Researcher: Which surface of the target does this minibinder cover? The target is the ribonuclease P protein component from Bdellovibrionales.

Target sequence: MANNPKPLKRSSDFLEISSKGRKIKAAPWLLLQVLPSPDGSNYYGLTISRKVGSSVIRNRLKRWVRNCVRSEKWPEQFNSKKVVFVFRPQSADGFYKQLKYAQFRELYKKL

Starting binder: SLADLSEKDLENFLSYQYYFLADDDDDDAFYFSEEDKEVIRTYYRKYGGENSEFGEALAEAFAYIEAQQ

This is the structural model for those sequences.
């Protein structure tokens, strides 16, 4: 029985969630967008501002999200939801370069 | 559909990369509908060579959809 969220794969899903989804500020650099899932399944996605950093940094953030959704409990508040993790630009130079997986993981676990 | 967005809203949408992990089976691969790809191509032809945030975002989106071919 798979209770891990499935990845969102279509631009229409991201557009709908961006337009209609409830917003949760998990941190100044991390916004969550949440929309009910009509089929009752759990879904996840991510969007990363182009201003976050290089492709190396952006791909690292993708891996962090994927690791957490596969290895940690899916938050109960997100049952039957589509959830998009939005990484926002930060004015502090090098912010995402210095950010650690443990900081993201601890934030995820508090959801 | 991207066709329903204003230019400003499209710029905003494309300024956030919708990152998709491609692994061995492409299970996580994101893809645009053919309609949305054509919107990107149309705007890319119009603005893609410009030295602007919108032009840069379009160039990246265009490269992405062409790589999926």
């Amino acid at each position: 029985m798979a209770n891990n969220p499935k990845p969102l794969k279509r631009s229409s899903d991201f557009l709908e969630i961006s337009s209609k989804g409830r917003k949760i500020k998990a941190a100044p650099w991390l916004l969550l967008q949440v929309l009910p899932s009509p089929d009752g399944s759990n879904y996840y996605g991510l969007t990363i501002s182009r201003k976050v950093g290089s492709s190396v940094i952006r791909n690292r953030l993708k891996r962090w999200v994927r690791n957490c959704v596969r290895s940690e409990k899916w938050p109960e508040q997100f049952n039957s939801k589509k959830v998009v993790f939005v990484f926002r630009p930060q004015s502090a130079d090098g912010f995402y370069k210095q950010l650690k997986y443990a900081q993201f993981r601890e934030l995820y676990k508090k959801l | 559909s991207l066709a329903d967005l204003s230019e400003k809203d499209l710029e905003n949408f494309l300024s956030y990369q919708y990152y998709f992990l491609a692994d061995d089976d492409d299970d996580d691969a994101f893809y645009f509908s053919e309609e949305d790809k054509e919107v990107i191509r149309t705007y890319y032809r119009k603005y893609g060579g410009e030295n602007s945030e919108f032009g840069e975002a379009l160039a990246e989106a265009f490269a992405y959809i062409e790589a999926q071919q």

Modeller: It covers a basic surface, including the target's Lys9, Arg50, Lys62 and Arg66, with a hydrophobic patch at Phe14 and Leu15. All structures and binding outcomes here are computed predictions, not measurements.

Researcher: Each step is compared with the running best, initially the starting binder. Its Ala29 grazes target Lys9, and its Glu53 forms a salt bridge with target Arg50. Would it bind better or worse after A29Q/E53N?

Modeller: Worse, the prediction says. The variant cannot be placed reliably. Losing the salt bridge may matter, but neither mutation is tested separately.

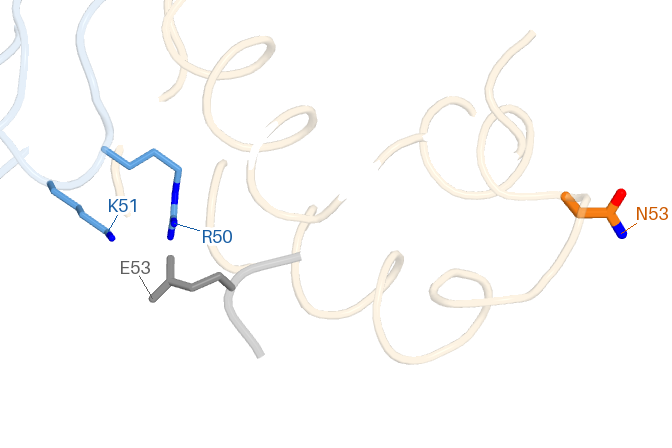
E53N, overlaid on the earlier pose near target Arg50 and Lys51, with the old side chain gray, the new one orange and target residues blue. Here and below, any dashes link polar atoms that lie close in one sampled model; the text follows the consensus of the predictions, so the two can differ.

Researcher: Binder Phe20 has no steady contact, and Ala29 only brushes target Lys9. With F20D/A29F, would the binder hold on more firmly?

Modeller: No, less firmly in the model. No dependable pose emerges, so contacts cannot explain why.

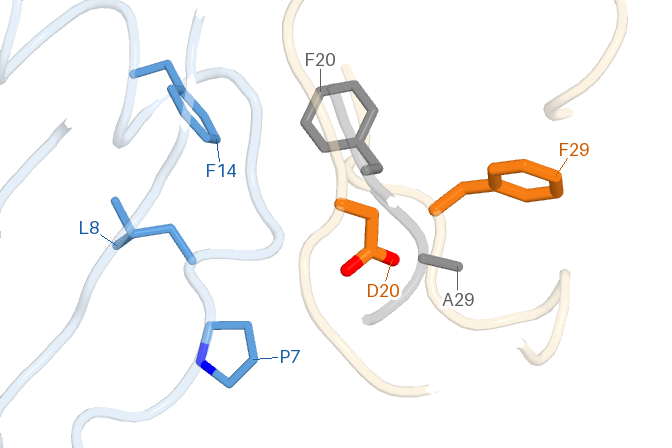
F20D/A29F, with target Pro7, Leu8 and Phe14.

Researcher: Binder Tyr19, in a loop, also lacks a steady partner. Would Y19G be a stronger or weaker candidate?

Modeller: Neither; it is predicted to be equivalent, so the starting binder stays. The ring may be dispensable, though the variant's placement is uncertain.

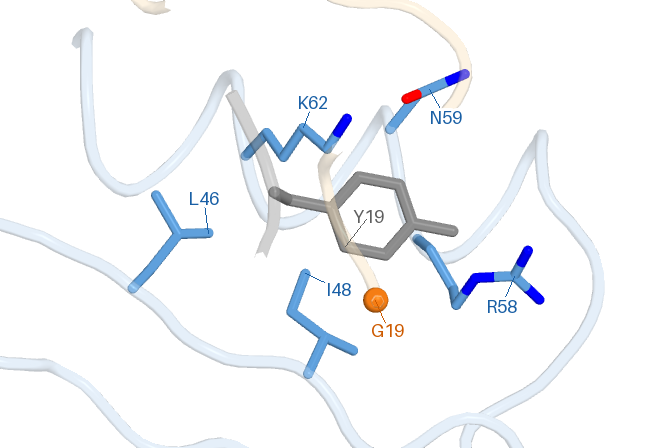
Y19G, overlaid on the earlier pose near target Ile48, Asn59 and Lys62.

Researcher: Binder Asp36, in helix 2, hydrogen-bonds to target Ser11, while binder Phe20 remains unengaged. Does F20Y/D36E strengthen the hold?

Modeller: No, predicted binding stays roughly where it is, and the pair is dropped. Glu36 keeps the hydrogen bond and Tyr20 rests against target Lys62. Binder Gln17 and Leu21 reach target Arg58 and Leu46 respectively, without evident benefit.

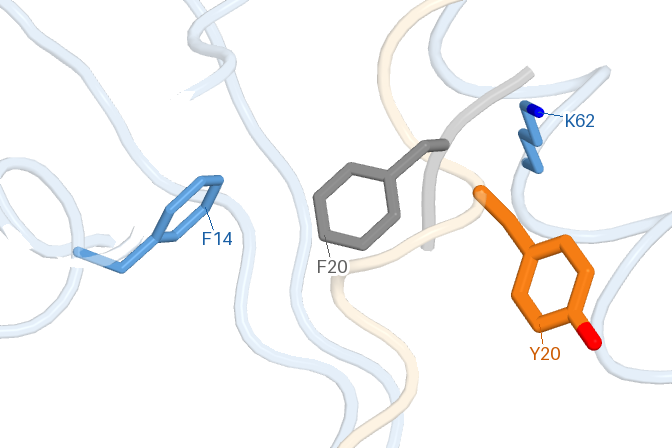
F20Y, with target Phe14 and Lys62.

Researcher: Binder Asp27 has a backbone hydrogen bond to target Lys9, and Ala57 in helix 3 skims target Arg50. What happens with D27W/A57Q?

Modeller: Predicted binding gets weaker, with no trustworthy pose. Trading an acid for a bulky ring may suit this basic surface poorly, but A57Q could also contribute.

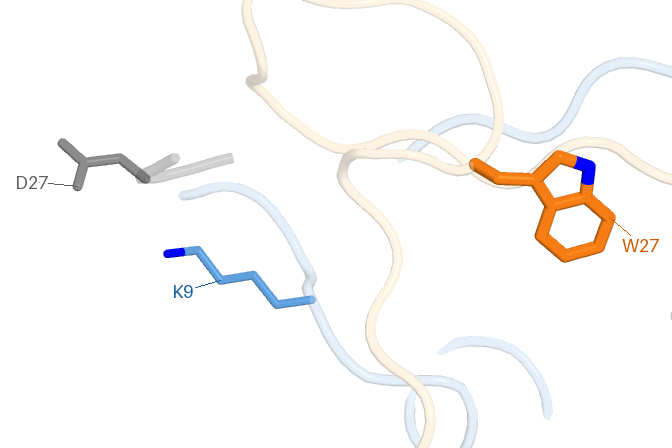
D27W, overlaid on the earlier pose beside target Lys9.

Researcher: Leu14, in the binder's first helix, hardly meets target Arg50. Is binding better or worse after L14Q?

Modeller: Worse, apparently, and the model cannot settle on a pose. So faint a contact explains little; perhaps leucine supports the binder's own fold.

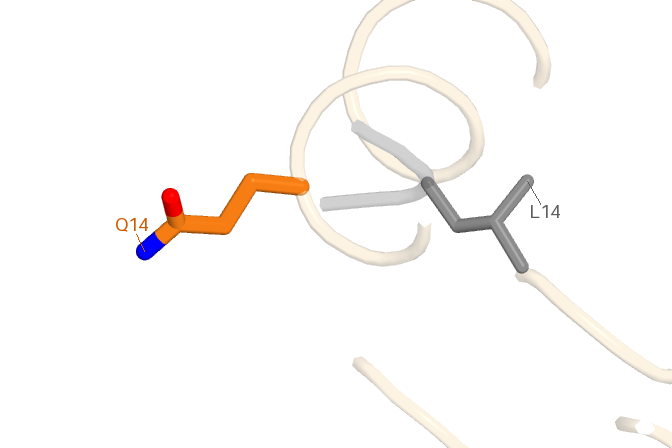
L14Q, overlaid on the earlier pose, with no target residue close enough to draw.

Researcher: Binder Tyr18 lies against target Phe14, and binder Leu21 against target Lys62. Would Y18N/L21Q hold on more firmly?

Modeller: No, about as firmly as before by prediction, so neither is kept. Asn18 just brushes target Leu46, and Gln21 target Lys62. A new salt bridge from binder Glu60 to target Arg58 may offset the lost packing.

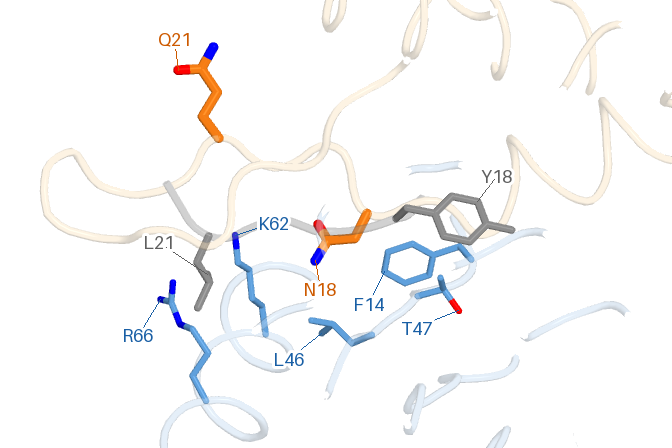
Y18N/L21Q, with target Phe14, Leu46 and Lys62.

Researcher: The binder's loop residue Phe30 nestles against target Lys9, Arg10, Ser11 and Phe14. Is F30R a stronger or weaker candidate?

Modeller: Neither; it looks equivalent in the model and is set aside. Arg30 still touches target Ser11 and Phe14 and hydrogen-bonds to the backbone of target Leu46, suggesting that a ring is not essential here.

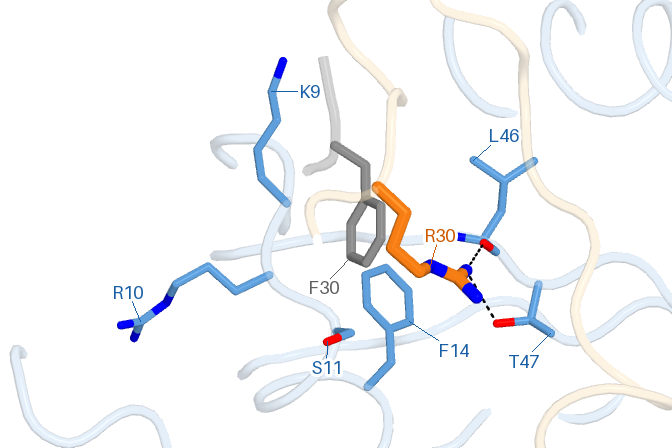
F30R, with target Ser11, Phe14 and Leu46.

Researcher: Binder Gln17 grazes target Thr47, and Phe30 has those same packing partners. Does Q17M/F30I strengthen the hold?

Modeller: Yes, it strengthens predicted binding and becomes the running best. Ile30 touches target Lys9, Ser11 and Phe14, and binder Met17 and Phe13 now meet Phe14 too. Binder Leu21 loses target Lys62, and binder Asp36 its bond to Ser11. Surrounding the target's ring with hydrophobic side chains plausibly outweighs those losses, though neither mutation can take sole credit.

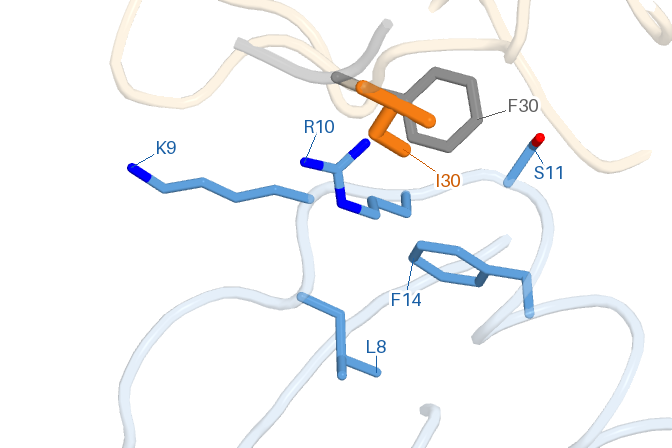
F30I, with target Lys9, Ser11 and Phe14.

Researcher: Binder Tyr16 now lies against target Thr47, Ser49 and Val86, with a backbone-to-backbone hydrogen bond to Ile48. What happens if we go with Y16Q?

Modeller: Computed binding gets weaker. Gln16 retains the backbone bond but loses the packing, which probably needs the broad face of a ring.

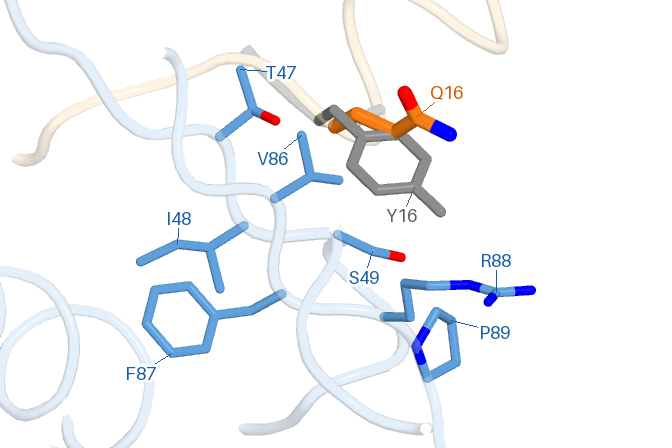
Y16Q, with target Thr47, Ile48, Ser49 and Val86.

Researcher: Binder Asp27 still has its backbone bond to target Lys9, while Glu53 now only skims target Arg50. Better or worse after D27Y/E53P?

Modeller: Worse, as modelled. Tyr27 keeps the bond and touches target Pro7; Pro53 has no steady partner. Binder Met17 leaves target Phe14 for Arg50 and takes over Tyr16's backbone bond to target Ile48, while binder Tyr18 meets Phe14. This slippage, the lost negative charge or a proline in helix 3 could be responsible.

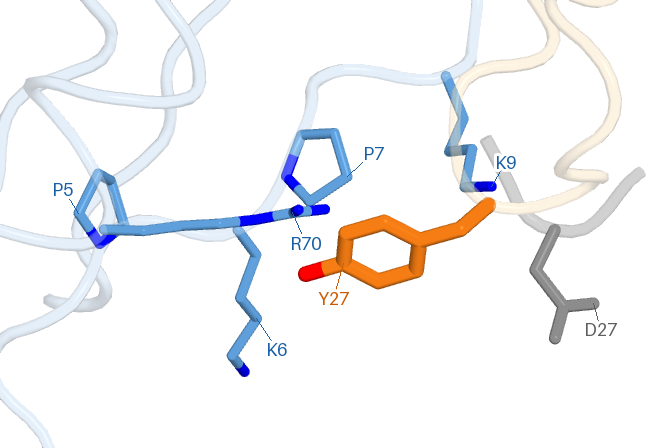
D27Y, with target Pro7 and Lys9.

Researcher: Binder Phe13 covers target Ser11, Phe14 and Leu15, and binder Glu56 pairs with target Arg50. Would F13I/E56Q hold on more firmly?

Modeller: No, far less firmly, according to the prediction, and no reliable pose remains. Removing an aromatic contact and a salt bridge together may loosen separate anchors.

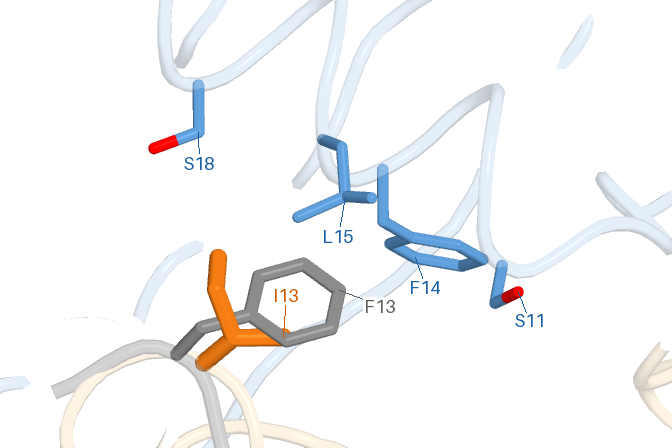
F13I, with target Ser11, Phe14 and Leu15.

Researcher: Binder Leu21 now has no steady contact, and Tyr31 bonds backbone to backbone with target Lys9 and Ser11. Would L21A/Y31E be a stronger or weaker candidate?

Modeller: Stronger, it seems from the model, making it the running best. Ala21 stays unengaged, while Glu31 keeps the backbone bonds and leans on target Lys9. Binder Asp26 gains salt bridges to target Lys62 and Arg66, and binder Asp28 meets target Pro7. Extra negative charge may suit this surface, or the smaller alanine may let the loop settle.

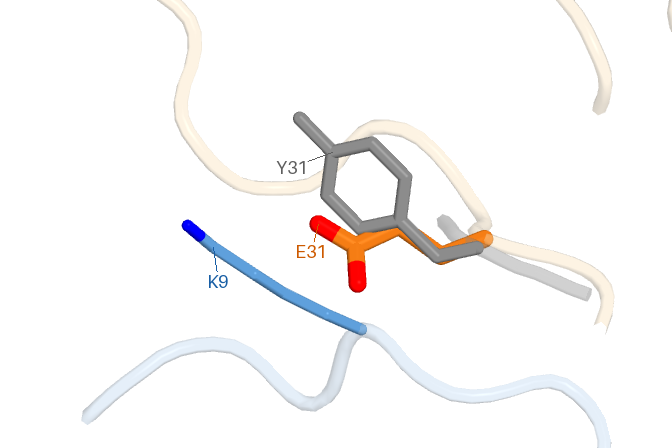
Y31E, with target Lys9.

Researcher: Binder Phe13 now sits on target Phe14 and Leu15, and binder Phe32 on target Ser11. Does F13W/F32Y strengthen the hold?

Modeller: No, predicted binding gets much weaker. Tyr32 keeps its contact, but Trp13 touches target Ser11 and Leu15 and misses Phe14. Binder Leu2 replaces Leu5 against Leu15, and binder Asp28 leaves target Pro7. Tryptophan may be too large for this patch, although F32Y cannot be cleared.

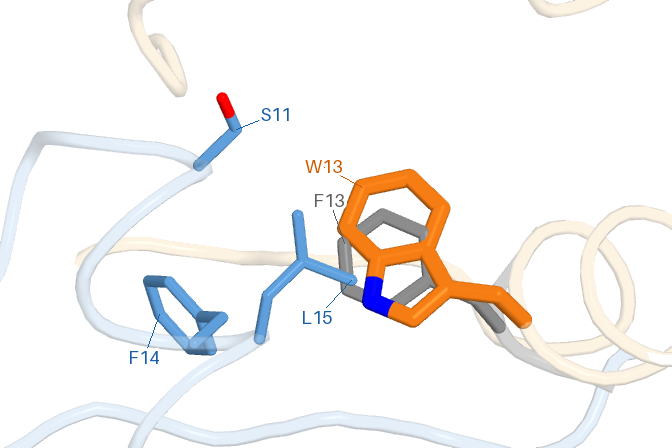
F13W, with target Ser11, Phe14 and Leu15.

Researcher: Binder Asp28 touches target Pro7, and binder Glu60 forms salt bridges with target Arg50 and Arg58. What happens with D28I/E60Q?

Modeller: Binding is expected to weaken. Ile28 has no steady contact, and Gln60 meets Arg50 through packing and a hydrogen bond. Binder Tyr18 leaves target Ile48 and Asn59 for Phe14, and binder Asp26 loses target Lys62. Binder Asp24 and Ile30 gain target Arg66 and Arg10 respectively, which seemingly fails to repay the lost acids.

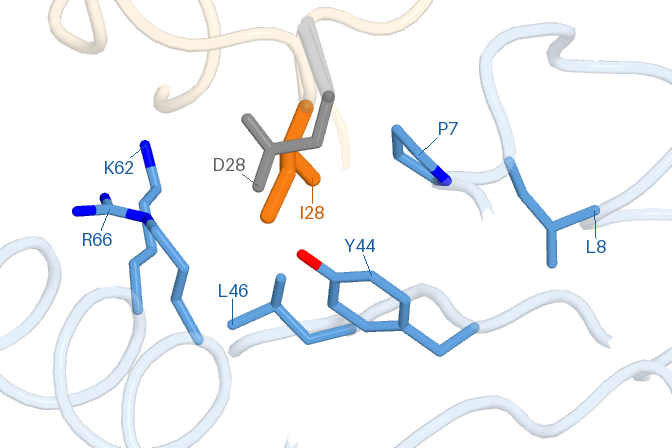
D28I, with target Pro7, Lys62 and Arg66.

Researcher: Binder Ser15 bonds backbone to backbone with target Arg50. Binder Glu31 does likewise with target Lys9 and Ser11, and also leans on Lys9. Better or worse after S15N/E31W?

Modeller: Worse, in the prediction. The backbone bonds survive, but Trp31 loses the packing against Lys9. An acid probably suits that basic neighbourhood better than a ring, though S15N may contribute.

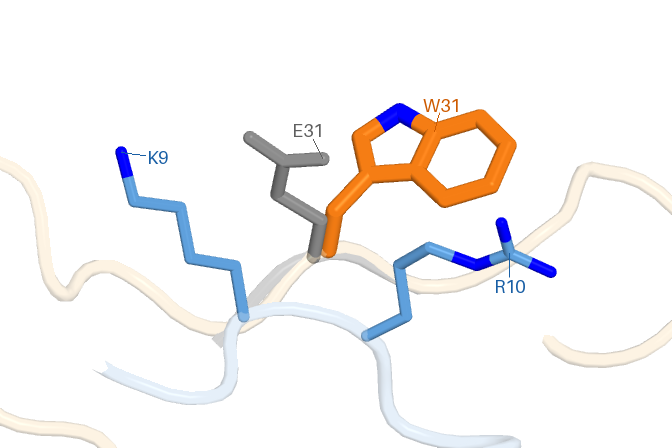
E31W, with target Lys9 and Arg10.

Researcher: Binder Phe20 now rests on target Ser55. With F20Y alone, would the binder hold on more firmly?

Modeller: Yes, far more firmly by prediction, and this becomes the running best. Tyr20 makes a backbone hydrogen bond to target Lys62. Binder Ala22 settles against target Lys62 and Arg66, and binder Asp23 pairs with Arg66, while Asp26 loses its bridge to Lys62. The added hydroxyl seems to favor a different seating of the loop. Since F20Y/D36E changes little in the starting binder, the benefit probably depends on the surrounding sequence.

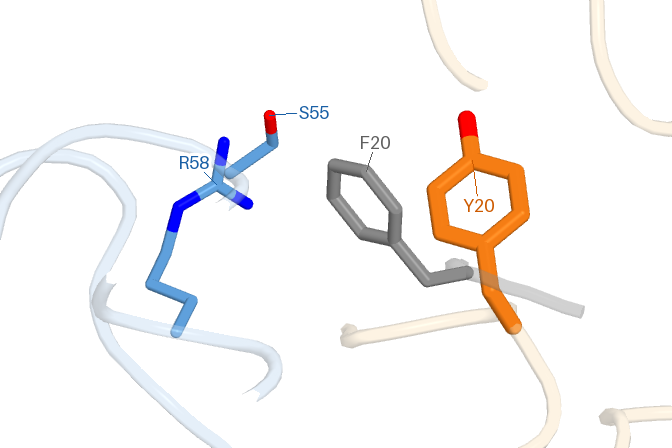
F20Y, with target Ser55 and Arg58.

Researcher: Binder Ala29 still only grazes target Lys9. Is A29F alone a stronger or weaker candidate?

Modeller: Much weaker, the model suggests. Phe29 finds no steady partner and the pose shifts. Binder Tyr16 and Tyr18 lose their respective backbone bond and packing with target Ile48, and binder Met17 leaves target Phe14. Binder Asp23 gains target Arg70, and Asp36 regains target Ser11. The loop may have little tolerance for bulk here, which also fits the earlier pairs containing A29Q and A29F.

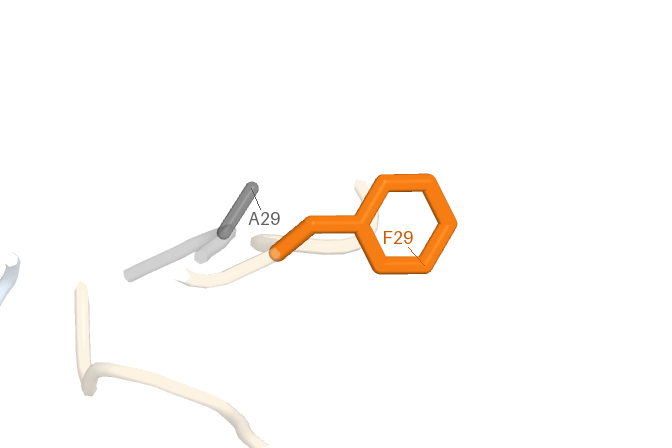
A29F, with the old binder overlaid on the new pose and no target residue close enough to draw.

Researcher: Which design is best overall?

Modeller: The one carrying Q17M/F20Y/L21A/F30I/Y31E. It is predicted to bind far better than the start, with a confidently modelled interface.

Final binder: SLADLSEKDLENFLSYMYYYAADDDDDDAIEFSEEDKEVIRTYYRKYGGENSEFGEALAEAFAYIEAQQ

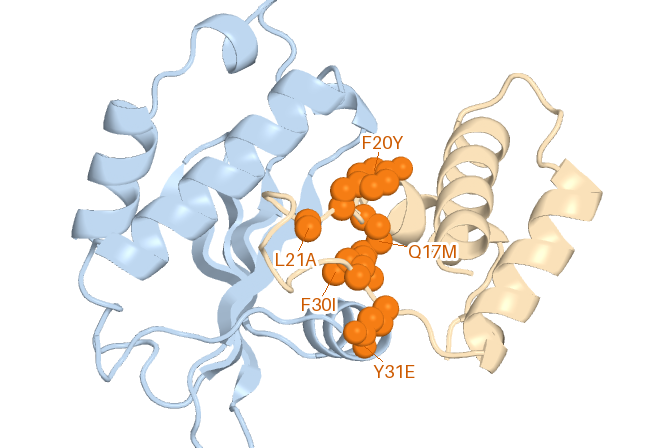
The whole final complex, with the target pale blue, the binder pale orange and side chains that differ from the start as orange spheres.

Researcher: What does this target want from a binder?

Modeller: The predictions favor well-fitted hydrophobic side chains over target Phe14 and Leu15, supplied by binder Leu5, Phe13, Met17 and Ile30. They favor a ring at binder position 16, against target Thr47, Ser49 and Val86, and tyrosine at position 20 in this loop context. Binder Tyr18 packs around target Ile48 and Asn59, while binder Ser15, Tyr16 and Glu31 bond to the target's backbone.

Around that core they favor acids: binder Asp23, Asp26 and Asp28 facing the target's cluster of Lys62, Arg66 and Arg70, Glu31 near target Lys9, and Glu56 and Glu60 at target Arg50.

Single mutations argue against glutamine at binder positions 14 and 16 and a bulky ring at 29. Paired mutations suggest, less certainly, keeping Phe13 and the acids at the interface. Binder Leu14 and Ala29 show that a residue can matter to predicted binding while scarcely touching the target.